An antibody Fv against an RsbRD N-terminal domain

The surface our antibody covers is mostly helical, with acidic and basic side chains set among a tyrosine, a methionine, a phenylalanine and several aliphatic residues. It belongs to the RsbT co-antagonist protein RsbRD N-terminal domain-containing protein from Methylocystis. Every structure and binding effect here is computed by a model, and none is measured.

Here is the target sequence: MARLLADAEHSIAAHWERCLDTGVAGATKEATDRVDARIHAYFEALKALPAAPEDEAIIAAISALYDDLMRIDAETGGGFLEEAERDLLDPLIVNAAEAAGLDTHKFRRRQPTGRPLDFSATRGR

And here is the starting Fv: VH: QVQLVQSGAEVKKPGSSVKVSCKASGGNFIDNFISWVRQAPGQGLEYLGWIYPNTDVVKYNEKFKGRVTITADKSTSTAYMELSSLRSEDTAVYYCARDGDRPGSSPNQLEYWGQGTMVTVSS VL: DVVMTQSPLSLPVTLGQPASISCRSSQSLLYFIVSNLLYWFQQRPGQSPRRLIYKVSNRDSGVPDRFSGSGSGTDFTLKISRVEAEDVGVYYCMQSLHRPPTFGQGTKLEIK

In silico complex, binder last:
Amino acid sequence: MARLLADAEHSIAAHWERCLDTGVAGATKEATDRVDARIHAYFEALKALPAAPEDEAIIAAISALYDDLMRIDAETGGGFLEEAERDLLDPLIVNAAEAAGLDTHKFRRRQPTGRPLDFSATRGR
Amino acid sequence: QVQLVQSGAEVKKPGSSVKVSCKASGGNFIDNFISWVRQAPGQGLEYLGWIYPNTDVVKYNEKFKGRVTITADKSTSTAYMELSSLRSEDTAVYYCARDGDRPGSSPNQLEYWGQGTMVTVSS
Amino acid sequence: DVVMTQSPLSLPVTLGQPASISCRSSQSLLYFIVSNLLYWFQQRPGQSPRRLIYKVSNRDSGVPDRFSGSGSGTDFTLKISRVEAEDVGVYYCMQSLHRPPTFGQGTKLEIK
Repeated sequence: MARLLADAEHSIAAHWERCLDTGVAGATKEATDRVDARIHAYFEALKALPAAPEDEAIIAAISALYDDLMRIDAETGGGFLEEAERDLLDPLIVNAAEAAGLDTHKFRRRQPTGRPLDFSATRGR
Repeated sequence: QVQLVQSGAEVKKPGSSVKVSCKASGGNFIDNFISWVRQAPGQGLEYLGWIYPNTDVVKYNEKFKGRVTITADKSTSTAYMELSSLRSEDTAVYYCARDGDRPGSSPNQLEYWGQGTMVTVSS
Repeated sequence: DVVMTQSPLSLPVTLGQPASISCRSSQSLLYFIVSNLLYWFQQRPGQSPRRLIYKVSNRDSGVPDRFSGSGSGTDFTLKISRVEAEDVGVYYCMQSLHRPPTFGQGTKLEIK
């Protein structure tokens, strides 16, 4: 978990530096600091889970993080968390969830268009 | 309890402008998105735009290209939508809608709705 | 703009019978890997729209459990297990992932 967090923070910081240097709309130091803080809090929330946690607890942590990211993006005018940022963040978030005990194989779906996971499909079973 | 109370019905001539108000109570106005949606008689719902009052960030549906202006007055907890260069096809009920107080909610969830404001454009 | 297509557009139902409304989007509504930003609204005659379901399957407070939502990606369904007289109105799906947010055409539910 700690190594995954350190790797995530490094990759994200490099990306924010490029966004700030090039003046990407909505990419301010304040917004990027808020995103970094929420990602750190997500890793801490996963570390605080009991051993062998229920899938629902891990999925709730993922959902809370993405809700916060969507809000931060919208509060800054949108365009800050685009496809490139999602491609960077999605693997980091999923890798931490797997390290916390989520078995992603039961959420993985064979899709013609290539989206491998859909956690919403297990809600309300 | 969140409530959104809109200004009264208006009859307007083509080429004029209308400004509809939406006063919010019973919630955190500053930290929640306010959206505007319209419904022509007997028709479906059409999105106009939204504002985040804390930062005054506004987004518009490109269909209305410069005819719509959305603002917020934080001191009165009131959002406004102004539609200019009115045409007969702008005849509709105009709604404001607000997202919920839940932290981390995505924008445009439209949990709470105003009562609607009928705007009639006729000569 | 993302096109939201509802089927059927007119839905006469006998009281106590089930009803099902389909909503299809022209683009995937999955935000990142977690949420589908798909919402269902009810508009009773002469009233403002009321949100019933958010993010595909979550019922709002005060919405009866006979309403349920399902689906993912581009295909979504609203079901009413036993239609009541108060369910008469127009039902809209809405997506809020792609700018601008867009609604389906509406499905008018009527009692036979």

Antibody residues carry H: for the heavy chain or L: for the light, and target residues have no prefix. Numbering is sequential along each chain. We compare each variant with the working design, the best so far.

At the start, CDR-L1 lies across Y66, M70 and F119, while CDR-H3 meets M70 and A74. CDR-H1 and CDR-H2 cover the stretch from R71 to G77.

We begin with G to N at position H:104, S to R at H:105 and N to P at L:36. Predicted binding is weaker. The original heavy-chain residues only graze the area around D67 and R71, while L:N36 hydrogen-bonds to S120, which a proline side chain cannot do. The variant cannot be placed reliably on the target, so that explanation is tentative.

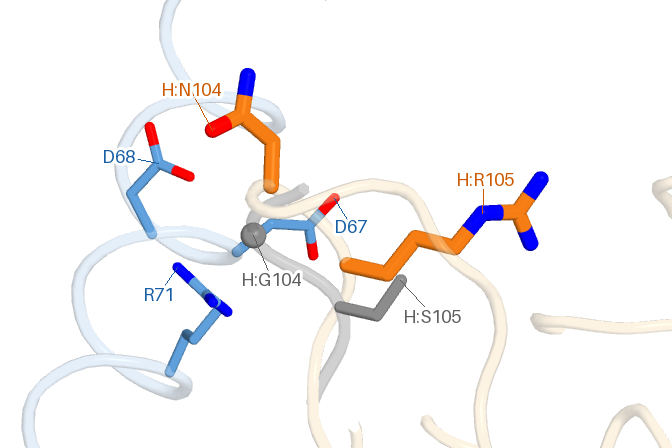
S to R at H:105 and G to N at H:104 near D67, D68 and R71, with old side chains gray, new ones orange and target residues blue. The close-ups each come from a single predicted structure, whose polar contacts are dashed; the description keeps to bonds found in a majority of the models.

Next come F to R at position L:32, N to D at L:36 and S to N at L:57. Binding is again predicted to be weaker. L:F32 rests against Y66, R86 and D90, so an arginine might be repelled by R86, and aspartate might disturb the bond to S120. L:S57 has no lasting contact to lose. Without a trustworthy structure, we cannot check either idea.

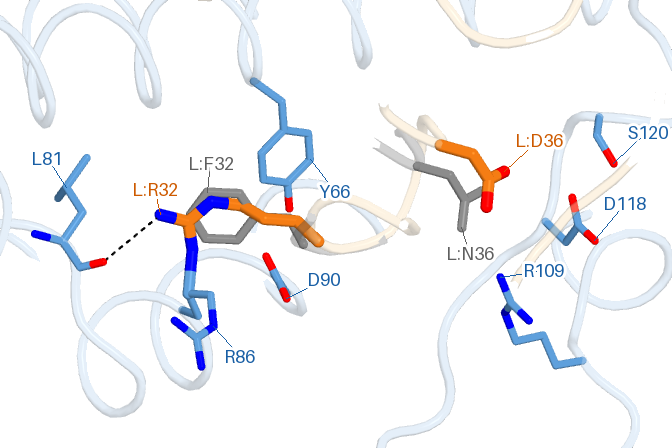
F to R at L:32 and N to D at L:36, with Y66, R86, D90 and S120.

Now take F to Y at position L:32, I to K at L:33 and N to S at L:36. These give weaker predicted binding. The new contacts are uncertain, but L:I33 normally lies against Y66, D90 and F119. Partly burying a lysine there could be costly, even with an aspartate nearby.

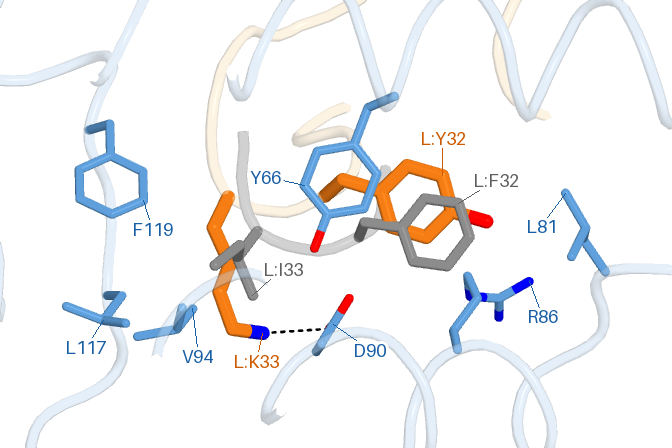
I to K at L:33 and F to Y at L:32, with Y66, R86, D90 and F119.

Another variant combines S to A at position H:106, L to T at L:37 and K to V at L:55. The prediction is weaker binding. H:S106 and L:L37 both touch M70, and L:K55 forms a salt bridge with D67. No dependable pose emerges, but valine cannot pair with that charge, and threonine offers the methionine less nonpolar surface.

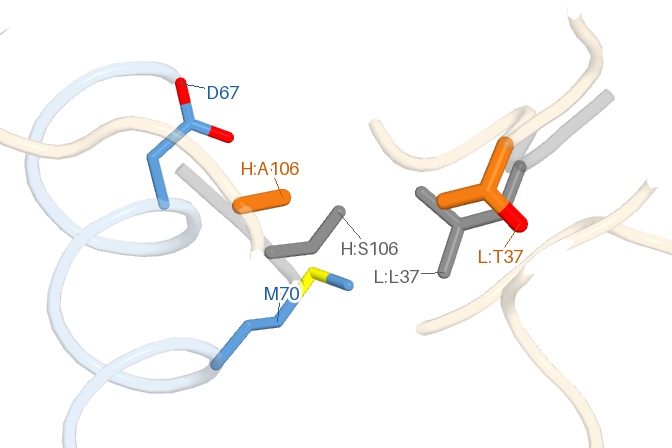
S to A at H:106 and L to T at L:37, beside D67 and M70.

What about T to Y at position H:55, K to Q at H:59 and V to W at L:34? Predicted binding comes out weaker. H:T55 and H:K59 hydrogen-bond to the backbones of E75 and G77 respectively, and L:V34 fits against I62, S63 and Y66. Tryptophan may be too bulky there, though the variant's placement is unresolved.

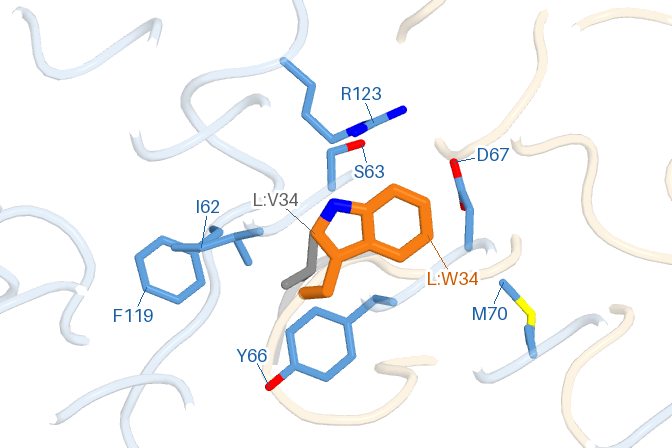
V to W at L:34, among I62, S63, Y66 and F119.

We turn to Y to F at position H:52, T to R at H:55 and S to N at L:35. Predicted binding is stronger, and this becomes the working design. Where L:S35 has no stable contact, L:N35 sits against S63 and hydrogen-bonds to its backbone, its side chain and D67. An amide reaches farther than a hydroxyl and can donate and accept bonds, which suits this polar patch.

In CDR-H2, both mutations give up hydrogen bonds to E75, although H:F52 still leans on it. H:R55 gains a salt bridge with E30 but sits near the like charge of R34. We cannot credit any one mutation alone.

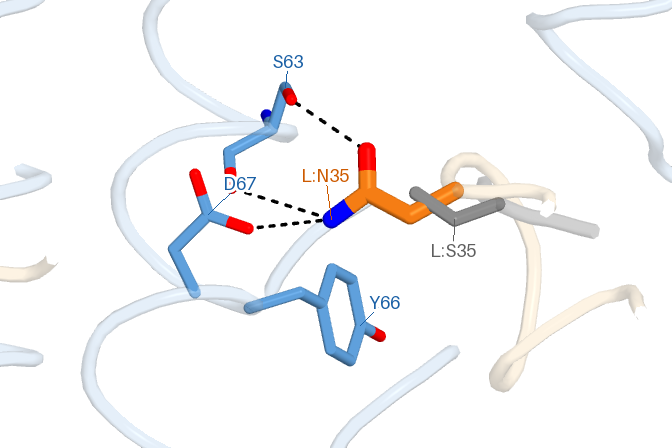
S to N at L:35, with S63, Y66 and D67.

On that background come G to S at position H:104, F to N at L:32 and N to S at L:35. Modelled binding is weaker. Position H:104 loses a backbone hydrogen bond to D68, L:N32 keeps Y66 but loses R86, and L:S35 merely brushes S63. Nearby, L:I33 gains contact with I62 but loses its backbone bond to F119, and L:V34 parts from F119. The lost hydrogen bonds are a plausible cause.

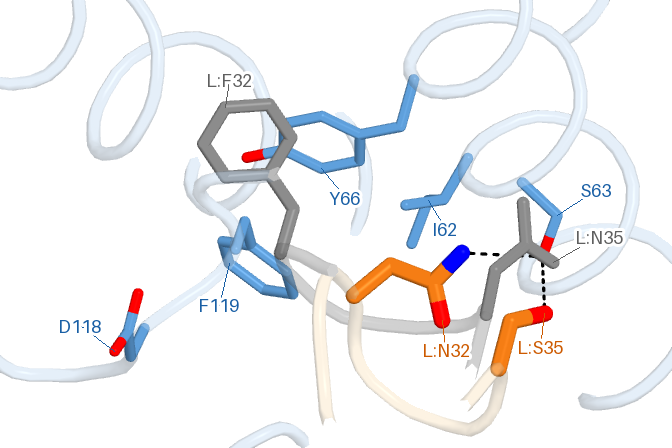
F to N at L:32 and N to S at L:35 near S63, Y66 and F119, with the old binder laid onto the new pose.

Consider F to W at position H:33, F to L at H:52 and V to T at L:34. Predicted binding is far weaker. In the working design, H:F33 covers R71, A74 and E75, H:F52 also meets E75, and L:V34 nestles among I62, S63, Y66 and F119. Reshaping the aromatic pair or putting a hydroxyl in that largely nonpolar site could hurt, but no reliable structure tells us which.

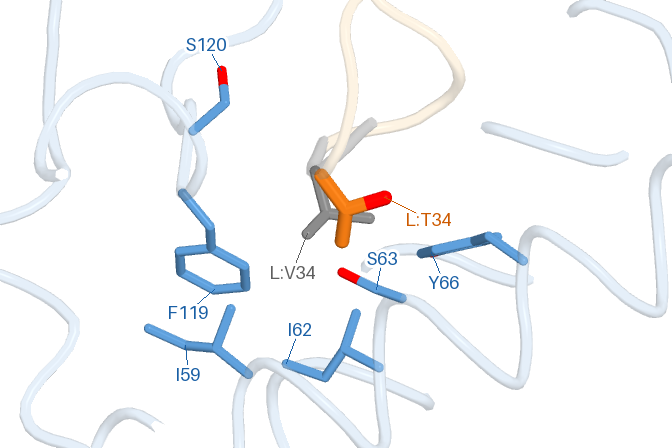
V to T at L:34, with I62, S63, Y66 and F119.

Then we have R to T at position H:55, F to N at L:32 and N to S at L:35. The model predicts weaker binding. H:T55 trades the E30 salt bridge for its old bond to E75. L:N32 still touches Y66 and R86, without the backbone bond, but L:S35 disengages, and L:I33 and L:V34 lose F119. Both variants with this light-chain pair lose ground, which suggests that a loosened CDR-L1 contributes.

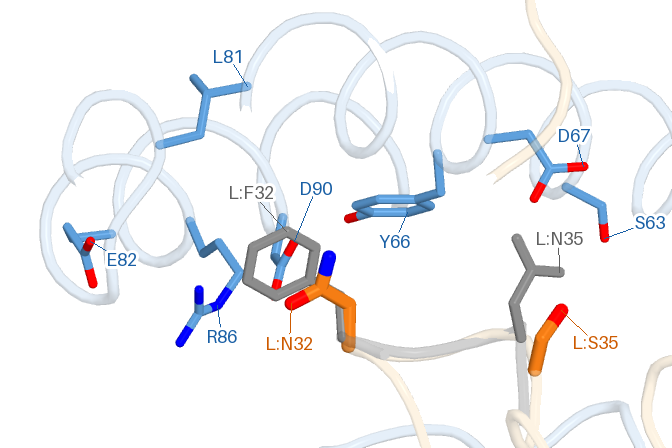
F to N at L:32 and N to S at L:35, with S63, Y66, D67 and R86.

Now try G to T at position H:104, S to A at H:106 and F to G at L:32. Binding is predicted to be stronger, and all three carry forward. H:T104 rests on D68 and hydrogen-bonds to it, while the backbones of H:R102 and H:P103 gain bonds to R71. H:A106, like the serine, only skims D67 and M70. L:G32 gives up most of the ring's contacts and L:V34 leaves Y66, though L:I33 gains I62. So the ring at L:32 is dispensable here, perhaps because CDR-H3 compensates.

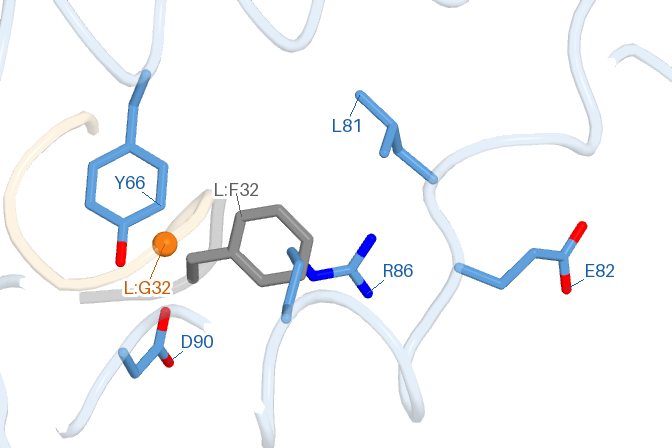
F to G at L:32, with Y66, R86 and D90.

The next variant has N to L at position H:108, Q to N at H:109 and I to F at L:33. It gives stronger predicted binding and becomes the working design. L:F33 exchanges I62 for V94 while keeping Y66, D90, L117 and F119, backbone bond included. The larger ring plausibly fills this mostly hydrophobic site better.

Position H:108 still makes no lasting contact, and H:N109 hardly reaches R71. Yet either might act indirectly, because CDR-H3 contacts shift: H:P107 now lies against R71, H:R102 and H:P103 lose their bonds to it, and H:T104 no longer rests on D68.

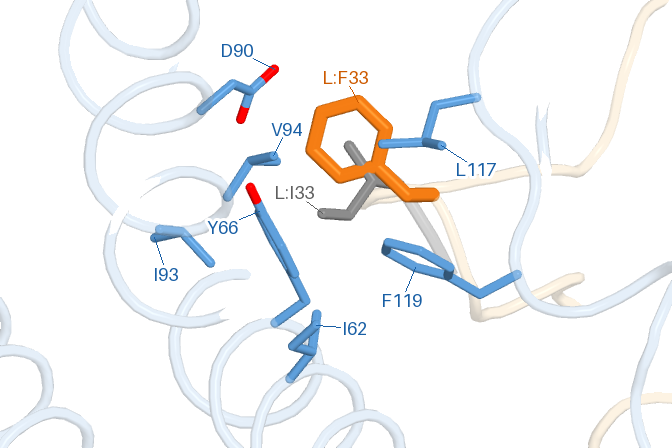
I to F at L:33, among Y66, D90, V94, L117 and F119.

We move to S to F at position H:105, N to S at H:109 and N to R at L:35. Computed binding is much weaker. H:S105 hydrogen-bonds to D68 and, through its backbone, to R71, while L:N35 links S63 and D67. The new arrangement is uncertain, but phenylalanine lacks the hydroxyl, and arginine is probably too long to reproduce the asparagine's bonds.

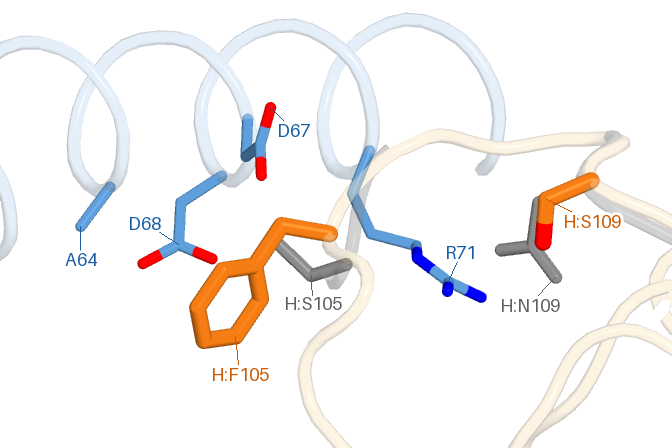
S to F at H:105 and N to S at H:109 near D67, D68 and R71, with the variant laid onto the earlier design's pose.

Suppose we make V to K at position H:57, A to Y at H:106 and Y to V at L:31. The result is far weaker predicted binding. H:K57 keeps the valine's contacts with T76 and G77, and H:Y106 gains packing against Y66, D67 and M70, plus a bond to D67. However, L:V31 holds only M70, losing Y66 and R86, and L:N35 loses its packing and its bonds to D67 and the S63 backbone. Those losses seem to outweigh the gains, and the new tyrosine may compete for D67.

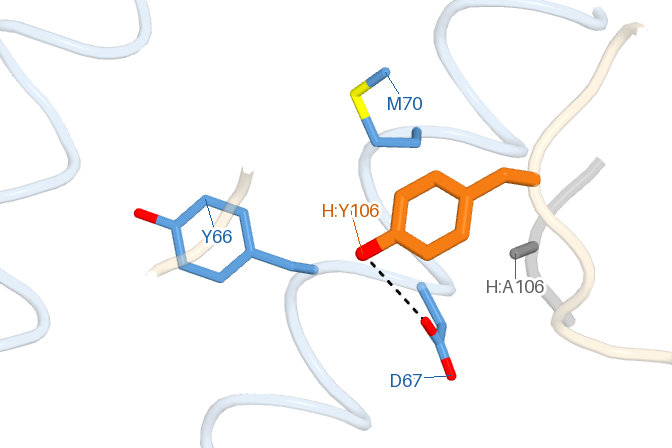
A to Y at H:106, with Y66, D67 and M70.

Now consider F to H at position L:33, V to L at L:34 and R to W at L:99. Binding is predicted to be much weaker. L:F33 and L:V34 both lie against F119, whereas L:R99 only grazes A74. Histidine is more polar than phenylalanine and leucine longer than valine, so either could spoil the fit, although the model offers no convincing pose.

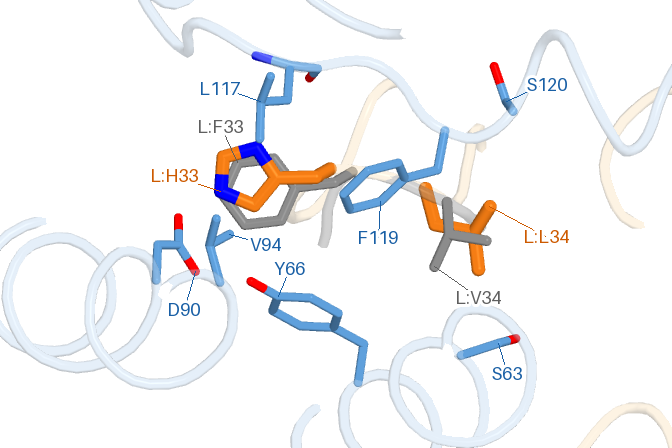
F to H at L:33 and V to L at L:34, with S63, Y66, V94 and F119.

The best design overall therefore carries H:F52, H:R55, H:T104, H:A106, H:L108, H:N109, L:G32, L:F33 and L:N35. Its predicted binding is far stronger than the starting design's, with moderate confidence in the modelled interface.

Here is its sequence: VH: QVQLVQSGAEVKKPGSSVKVSCKASGGNFIDNFISWVRQAPGQGLEYLGWIFPNRDVVKYNEKFKGRVTITADKSTSTAYMELSSLRSEDTAVYYCARDGDRPTSAPLNLEYWGQGTMVTVSS VL: DVVMTQSPLSLPVTLGQPASISCRSSQSLLYGFVNNLLYWFQQRPGQSPRRLIYKVSNRDSGVPDRFSGSGSGTDFTLKISRVEAEDVGVYYCMQSLHRPPTFGQGTKLEIK

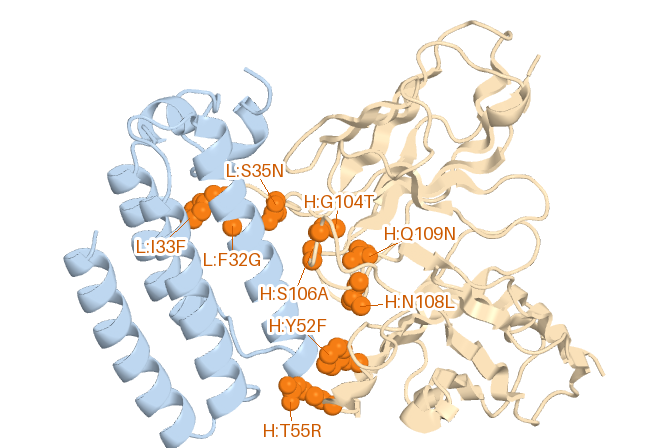
The whole final complex, with the target pale blue, the binder pale orange and side chains that differ from the start as orange spheres.

So what does this target want? Because the mutations come in groups, each preference is an inference. In CDR-L1, the predictions favor tyrosine at L:31 over Y66, M70 and R86, phenylalanine at L:33 against V94, L117 and F119, and a compact nonpolar valine at L:34. Beside these they favor polar partners: asparagine at L:35 for S63 and D67, asparagine at L:36 for S120, and the CDR-L2 lysine at L:55 for D67. L:L37 covers M70, and L:32 can be as small as glycine.

On the heavy chain, they favor phenylalanines at H:33 and H:52 against E75, arginine at H:55 near E30, and small hydroxyl side chains at H:104 and H:105 for D67 and D68. They argue against polar replacements at L:33 or L:34, extra bulk at L:34, L:35 or H:105, and new contacts that come at the expense of the hydrogen bonds around S63 and D67.